The target was a VRR-NUC domain-containing protein from Sphingomonadaceae, possibly just one domain of it.

Target sequence: MAELEAEIEDDVVAWAVLRGWLVRKMVYPGRRGCPDRWFFKAGRLVIIEFKRAITGRLSGNQGRERKRFAEAGWTVHVVDDRDTACMLLEGKPYVRD

Starting nanobody, numbered sequentially along the chain: QVQLVESGGGSVQAGGSLRLSCAASGTIPSNLHMGWFRQAPGKEREGVAALSVRRGTTYYADSVKGRFTVSLDNAKNTVYLQMNSLKPEDTALYYCAAFDPNARRGGIGEILWYWGQGTQVTVSA

This is the structural model for those sequences.
Amino acid sequence: MAELEAEIEDDVVAWAVLRGWLVRKMVYPGRRGCPDRWFFKAGRLVIIEFKRAITGRLSGNQGRERKRFAEAGWTVHVVDDRDTACMLLEGKPYVRD
Amino acid sequence: QVQLVESGGGSVQAGGSLRLSCAASGTIPSNLHMGWFRQAPGKEREGVAALSVRRGTTYYADSVKGRFTVSLDNAKNTVYLQMNSLKPEDTALYYCAAFDPNARRGGIGEILWYWGQGTQVTVSA
Repeated sequence: MAELEAEIEDDVVAWAVLRGWLVRKMVYPGRRGCPDRWFFKAGRLVIIEFKRAITGRLSGNQGRERKRFAEAGWTVHVVDDRDTACMLLEGKPYVRD
Repeated sequence: QVQLVESGGGSVQAGGSLRLSCAASGTIPSNLHMGWFRQAPGKEREGVAALSVRRGTTYYADSVKGRFTVSLDNAKNTVYLQMNSLKPEDTALYYCAAFDPNARRGGIGEILWYWGQGTQVTVSA
């Protein structure tokens, strides 16, 4: 059975919390497109948008906001699996094969 | 509301084993994670091990991987921490915790926590 996006997010949050990350699930008041989860530790900020591997894609609002973040020098990582998210939090380069 | 009661702490020599228990009272929502955190004197509380109640997936701190095992007995509403190959640096007050990784209280996106009172583990050289 394909994993739900919420299950991947839950696993990554639990993994991060055990390692001392401050984790926030974020929304904007009155605006769409806020990236889902923000992870803070030791001066690092990692921003992750969780999507299902099979059917997940960014909405138009999420895509536009991701571009705005990039123009401001911040990467919103779009992640569809646990291992990629954990590697990002460890500071390792993402390698997908 | 979940109430958590730890037991099984004690003193042991390095290389020994202990098994901690955490009995939960009331109905445990299946979306919770349950696990163990510890605090040594003069240090901040740190995560040790946790599991997803619904899925059984387990998570471990790097310092305890391969030595500690977290497990759940659904029939008894009890989470266990099997601690093997204990070291003096494992000495701490061990807390049982339950948390909802997706809970958002008051719109601030904070993780909701339930904590036990703690059980002492002392490992002598």

Every structure and every effect on binding described here was predicted by computer, not measured.

## Round 1: His33Tyr

We begin in the nanobody's CDR1, where His33 lay against the target's Ala14. The mutation was His33Tyr, and its predicted effect was about neutral, so the starting sequence remained the working design.

The tyrosine reached target Asp10 and Asp11 as well as Ala14, and hydrogen-bonded to Asp11. But binder Phe37 lost touch with target Val17, and binder Tyr59 with Ala14. Gains and losses may have cancelled.

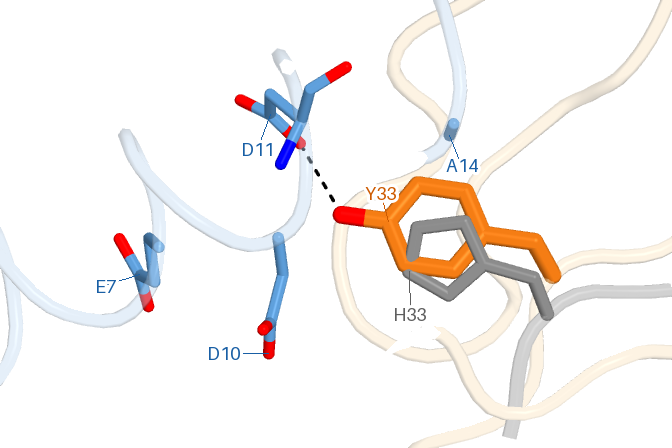
His33Tyr beside Asp10, Asp11 and Ala14, with the old side chain in gray, the new one in orange and target residues in blue. The close-ups each come from a single predicted structure, whose polar contacts are dashed; the text goes by what most predictions agree on, which may be fewer bonds.

## Round 2: Arg55Tyr

Over in CDR2, Arg55 rested on target Glu7 and formed a salt bridge with Asp11. Arg55Tyr was expected to hurt binding, and it was dropped.

The tyrosine could not be placed reliably. Presumably a bulky, uncharged ring suited this acidic stretch of helix less well than a flexible, positive side chain.

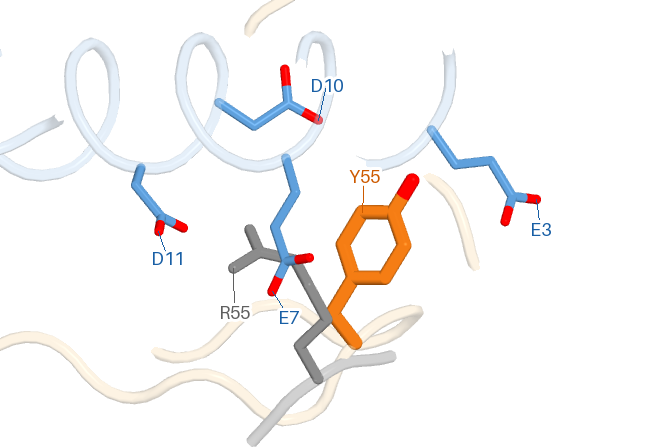
Arg55Tyr with target Glu7, Asp10 and Asp11.

## Round 3: Arg55Glu

Arg55Glu took that same arginine, the partner of target Glu7 and Asp11, and reversed its charge. This was computed to be strongly unfavorable.

Again the new side chain's position was uncertain, but repulsion is the natural inference: an acid now stood where the target presented acids of its own.

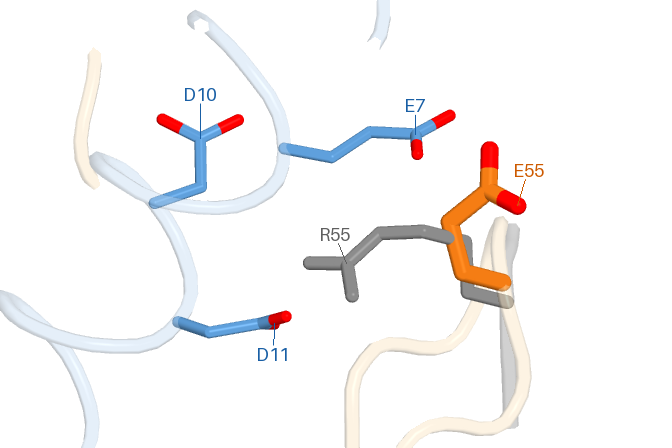
Arg55Glu with target Glu7, Asp10 and Asp11.

## Round 4: Tyr59Gly and Gly109Asn

Here two mutations came together, Tyr59Gly in CDR2 and Gly109Asn in CDR3. Tyr59 had covered target Asp11, Ala14 and Leu18 and hydrogen-bonded to Asp11, while Gly109 only grazed Val23, Arg24 and Lys25. The predicted effect was negative, and neither was kept.

Gly59 merely brushed Leu18. Asn109 met target Lys25, and binder Arg55 and Thr57 picked up hydrogen bonds, but these probably could not make up for the missing ring.

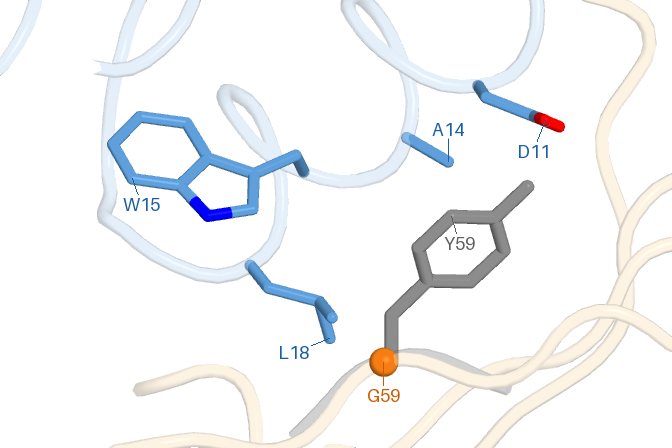
Tyr59Gly with target Asp11, Ala14, Trp15 and Leu18.

## Round 5: Tyr59Phe and Pro101Val

Tyr59Phe removed just the hydroxyl that bonded to target Asp11. With it came Pro101Val in CDR3, where the proline touched target Asp10 and Val13 and its backbone bonded to Arg37. The pair was expected to help, and both entered the working design.

Val101 kept the proline's contacts. Phe59 lay against Asp11, Ala14 and now Trp15, a largely nonpolar surface that plausibly suited a plain ring. This round alone could not divide the credit.

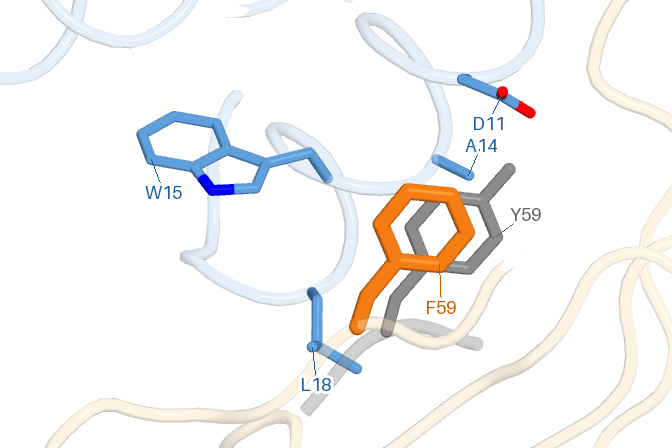
Tyr59Phe with target Asp11, Ala14, Trp15 and Leu18.

## Round 6: His33Tyr

His33 now touched target Asp10 and Ala14, and His33Tyr was tried in this new setting. It was computed to be favorable and was carried forward.

The tyrosine retained both contacts and added hydrogen bonds to the Asp11 side chain and the backbone of Asp10 and Asp11. Notice that, unlike in round 1, nothing was lost elsewhere. Perhaps Tyr33 fitted more easily once Tyr59 no longer claimed Asp11, although Val101 was also new.

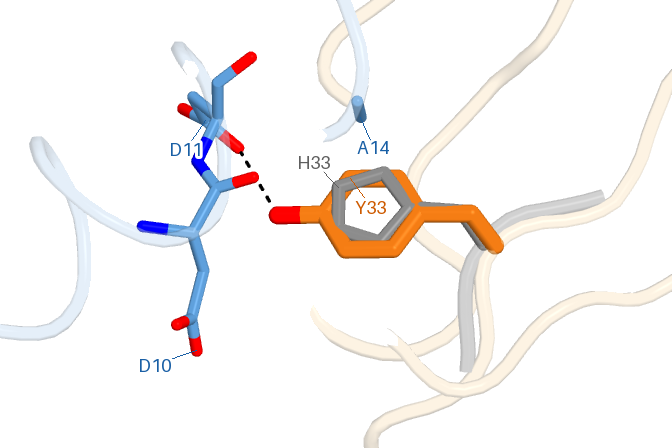
His33Tyr with target Asp10, Asp11 and Ala14.

## Round 7: Phe59Tyr

What about putting the hydroxyl back? Phe59 sat against target Asp11, Ala14 and Trp15, and Phe59Tyr was the only mutation. Its predicted effect was negative, so phenylalanine stayed.

The tyrosine regained its hydrogen bond to Asp11 but let go of Ala14. With Tyr33 already bonding to that aspartate, close nonpolar packing was apparently worth more here.

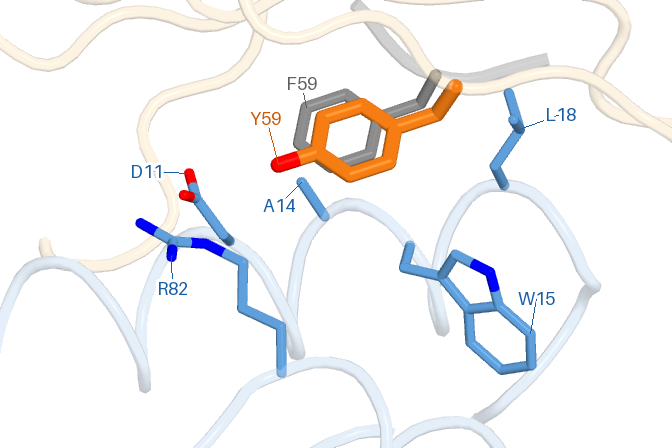
Phe59Tyr with target Asp11, Ala14 and Trp15.

## Round 8: Tyr33Lys and Phe59Gln

Tyr33Lys and Phe59Gln replaced both rings, the one bonding to target Asp10 and Asp11 and the one covering Ala14 and Trp15. Together they were expected to hurt a great deal, and they were discarded.

Lys33 formed a salt bridge with Asp11, and Gln59 bonded to the target backbone at Asp11 and Trp15. Those polar links probably could not replace broad aromatic surfaces, though either mutation might have caused most of the loss.

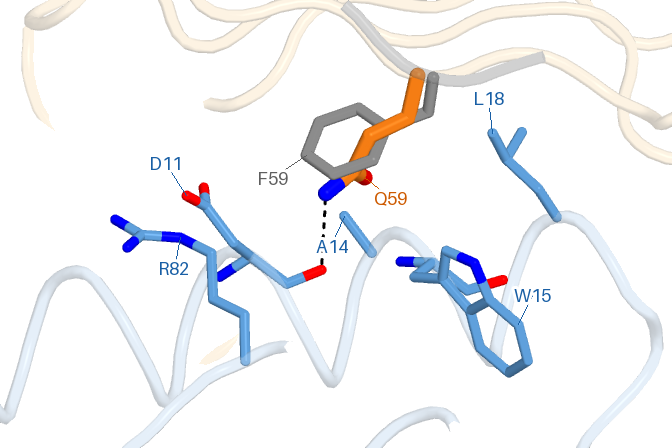
Phe59Gln with target Asp11, Ala14 and Trp15.

## Round 9: Tyr33Arg

Tyr33Arg came on its own, replacing the residue that touched target Asp10 and Ala14 and hydrogen-bonded to Asp10 and Asp11. The predicted effect was strongly negative, and Tyr33 remained.

The arginine did form salt bridges with both aspartates, but the bonds to their backbone disappeared. The site seemed to prefer a rigid ring with a well-placed hydroxyl over matching charge.

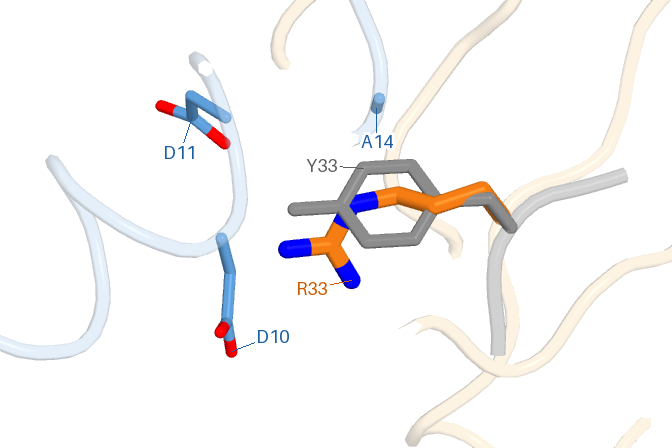
Tyr33Arg with target Asp10, Asp11 and Ala14.

## Round 10: Thr57Ser and Phe59Trp

Back in CDR2, Thr57Ser shortened a residue that scarcely reached target Asp11, while Phe59Trp enlarged the ring lying on Asp11, Ala14 and Trp15. The combination was computed to be unfavorable and was set aside.

Ser57 only skimmed target Tyr94. Trp59 touched and hydrogen-bonded to Tyr94 but left Ala14, so the larger ring may have fitted less snugly against the helix.

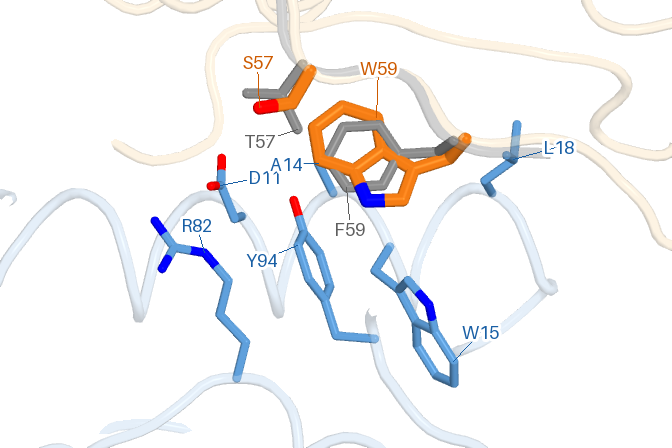
Phe59Trp and Thr57Ser with target Asp11, Ala14, Trp15 and Tyr94.

## Round 11: Arg54Lys and Arg55Asn

Next came Arg54Lys and Arg55Asn. In the working design, Arg54 paired with target Glu3, and Arg55 touched Glu7 and paired with Asp11. The predicted effect was roughly nil, and the arginines stayed.

Lys54 formed a salt bridge with Glu7, and Asn55 hydrogen-bonded to it, while binder Phe37 and Phe99 lost some nonpolar contact. So a charge at 55 appeared dispensable, at least with a polar replacement and a positive neighbor.

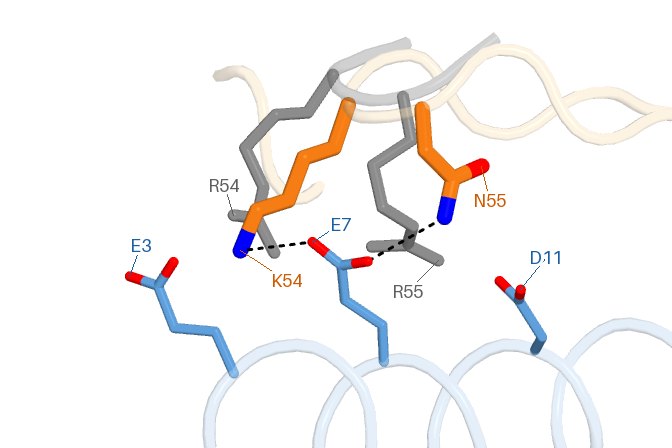
Arg55Asn and Arg54Lys with target Glu3, Glu7 and Asp11.

## Round 12: Arg55Pro and Phe59His

Arg55Pro removed the side chain engaging target Glu7 and Asp11, and Phe59His changed the ring over Asp11, Ala14 and Trp15. This pair was expected to hurt and was not adopted.

Pro55 had no lasting contact with the target. His59 bonded to the Asp11 backbone but lost Ala14, and binder Asp62 lost its salt bridge with target Arg19. Any of those losses could have contributed.

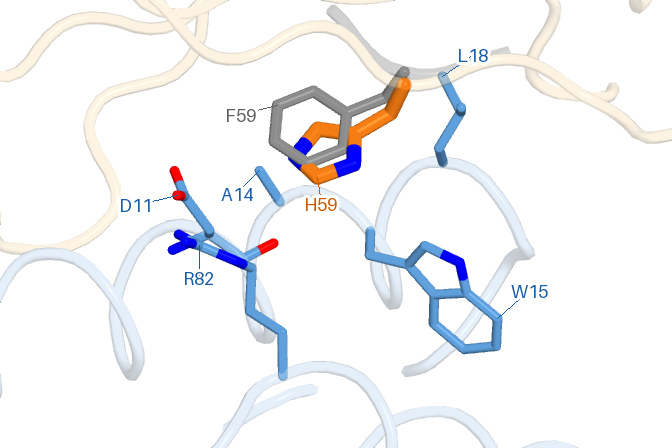
Phe59His with target Asp11, Ala14 and Trp15.

## Round 13: Thr57Trp

Thr57, you will recall, hardly reached target Asp11. Thr57Trp put a much larger side chain there. The predicted effect was positive, and Trp57 joined the working design.

The indole spread across target Asp11, Trp15 and Arg82. Its neighbors adjusted: Phe59 traded Asp11 for Leu18, Val101 gained Ala14 but lost its backbone bond to target Arg37, and Phe99 left Val17. Covering previously unused surface probably outweighed those losses.

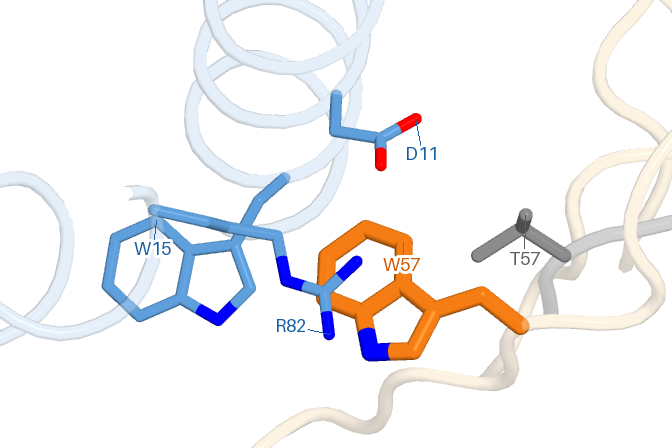
Thr57Trp with target Asp11, Trp15 and Arg82.

## Round 14: Leu32Phe and Arg55Lys

Leu32Phe altered a CDR1 residue with no consistent target contact. Alongside it, Arg55Lys replaced an arginine now bridging to both target Glu7 and Asp11. The pair was computed to be essentially neutral, and neither was retained.

Phe32 stayed out of the interface too. Lys55 kept the salt bridges and added Glu3, but came near the target's positive Arg82, which may have offset any gain.

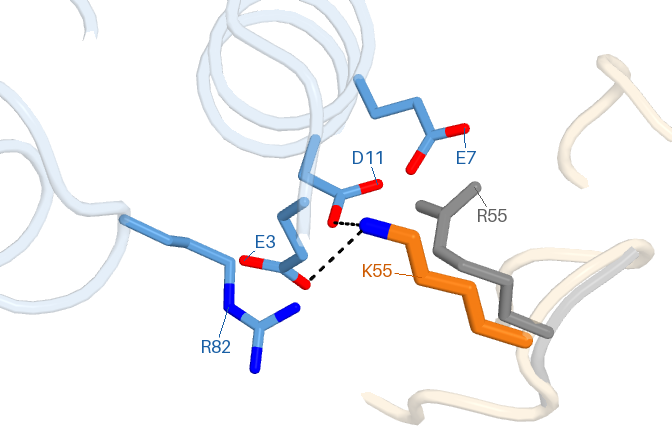
Arg55Lys with target Glu3, Glu7, Asp11 and Arg82.

## Round 15: Pro29Ser and Arg55Lys

Arg55Lys, at the position facing target Glu7 and Asp11, was then paired with Pro29Ser, at another CDR1 position without a stable contact. These were expected to make little difference, and the working design stood.

Ser29 found no partner. Lys55 bridged to Asp11, again near Arg82, and binder Gly47 lost a backbone bond to target Leu18. Lysine looked like an adequate substitute with no clear advantage.

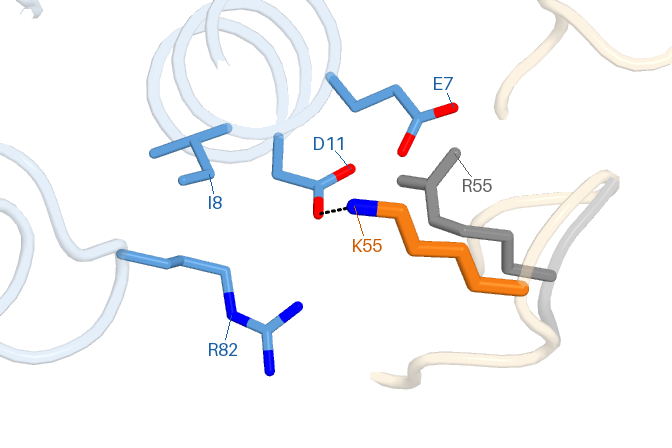
Arg55Lys with target Glu7, Asp11 and Arg82.

## Round 16: Tyr33Lys and Phe59Asn

Tyr33Lys removed the ring bonded to target Asp10 and Asp11, and Phe59Asn removed the one now covering Ala14, Trp15 and Leu18. They were computed to be highly unfavorable and were rejected.

Lys33 paired with Asp11. Asn59 touched Trp15 and bonded to target Arg19, which lost its salt bridge with binder Asp62. Binder Asn102 gained hydrogen bonds, but as in round 8, polar contacts seemed a poor exchange for the rings.

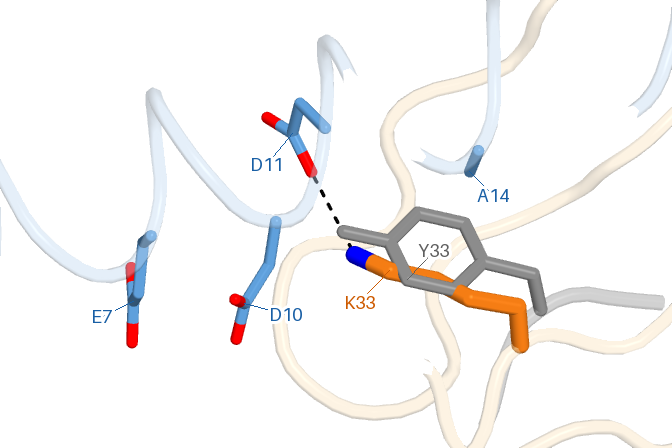
Tyr33Lys with target Asp10, Asp11 and Ala14.

## Round 17: Phe99Gln

In CDR3, Phe99 rested on just the target's Ala14. The mutation Phe99Gln had a large negative predicted effect, so the phenylalanine was kept.

The glutamine's placement was unreliable, and so modest a contact hardly explains the size of the loss. The ring may also have supported CDR3 or shielded the nonpolar center of the interface.

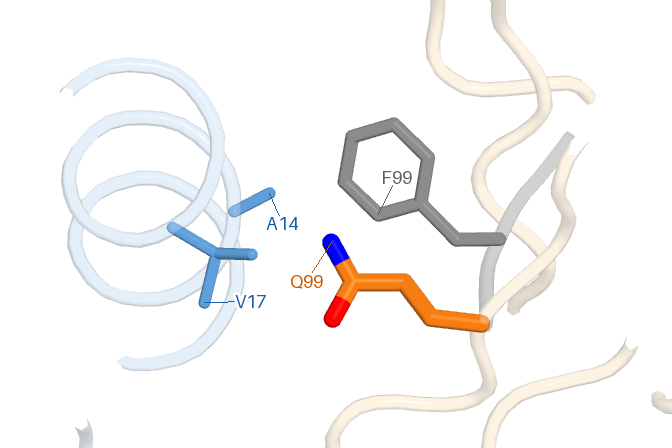
Phe99Gln with target Ala14 and Val17.

## Round 18: Met34Leu

Met34, in CDR1, made no sustained contact with the target. Met34Leu was expected neither to help nor to hurt appreciably, and methionine stayed.

The leucine did not engage the target either. This side chain usually points into a nanobody's core, where a similar hydrophobic residue was probably tolerated.

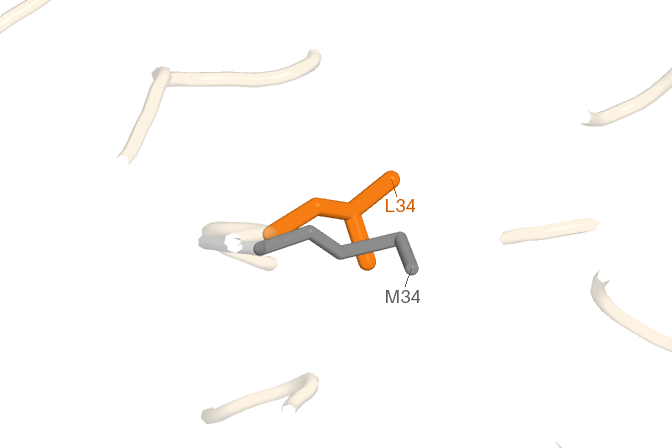
Met34Leu, with no target residue near enough to be drawn.

## Round 19: Tyr33Phe and Phe59Arg

Tyr33Phe took away the hydroxyl bonding to target Asp10 and Asp11, while Phe59Arg put a charge in place of the ring on Ala14, Trp15 and Leu18. The predicted effect was negative, and the working design was unchanged.

Phe33 kept its packing without the hydrogen bonds. Arg59 reached target Asp83 and Glu90, and the nanobody shifted: target Arg19 exchanged binder Tyr60 and Asp62 for Glu46 and Gly47. Either the missing bonds or the rearrangement could have been responsible.

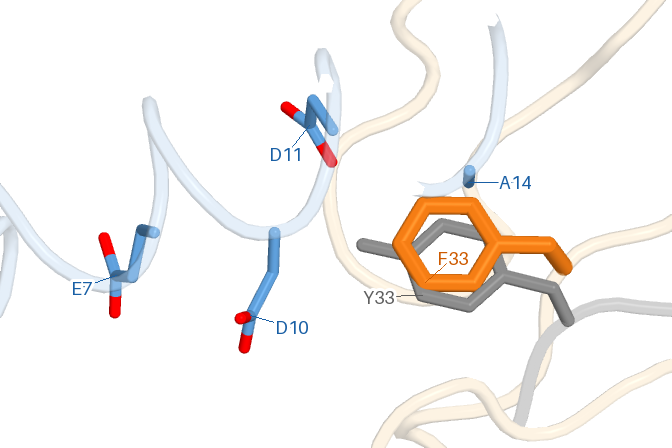
Tyr33Phe with target Asp10, Asp11 and Ala14.

## The resulting design

The best design overall was the one from round 13, carrying His33Tyr, Thr57Trp, Tyr59Phe and Pro101Val. It was predicted to bind far better than the start, with moderate confidence in the modelled interface.

Final sequence: QVQLVESGGGSVQAGGSLRLSCAASGTIPSNLYMGWFRQAPGKEREGVAALSVRRGWTFYADSVKGRFTVSLDNAKNTVYLQMNSLKPEDTALYYCAAFDVNARRGGIGEILWYWGQGTQVTVSA

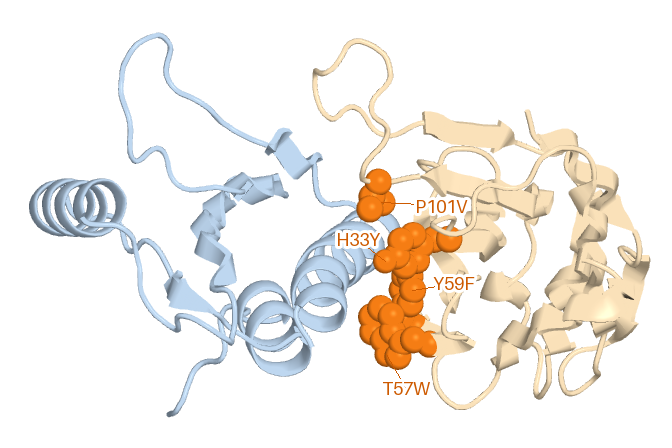
The whole final complex, with the target in pale blue, the binder in pale orange and side chains that differ from the start as orange spheres.

So what did this target want? The predictions favored aromatic cover along its helix from Asp10 to Leu18. Binder position 33 did best with tyrosine, hydrogen-bonding to Asp10 and Asp11, once Phe59 and Val101 were present. Position 57 favored tryptophan against Trp15 and Arg82, and positions 59 and 99 favored phenylalanine against Ala14. Val101 lay on Asp10, Val13 and Ala14, though its own contribution was never isolated.

At the acidic end, around target Glu7 and Asp11, the predictions supported arginine at binder positions 54 and 55, while tolerating lysine, or asparagine at 55 beside Lys54. At the other end, binder Phe37, Gly47, Tyr60, Asp62 and Trp113 held target Val17, Leu18 and Arg19, but were never varied.

The predictions argued against an acid or a tyrosine at 55, a hydroxyl on the ring at 59 once Tyr33 was in place, and trading the rings at 33, 59 or 99 for flexible polar or charged side chains, even when that created new salt bridges.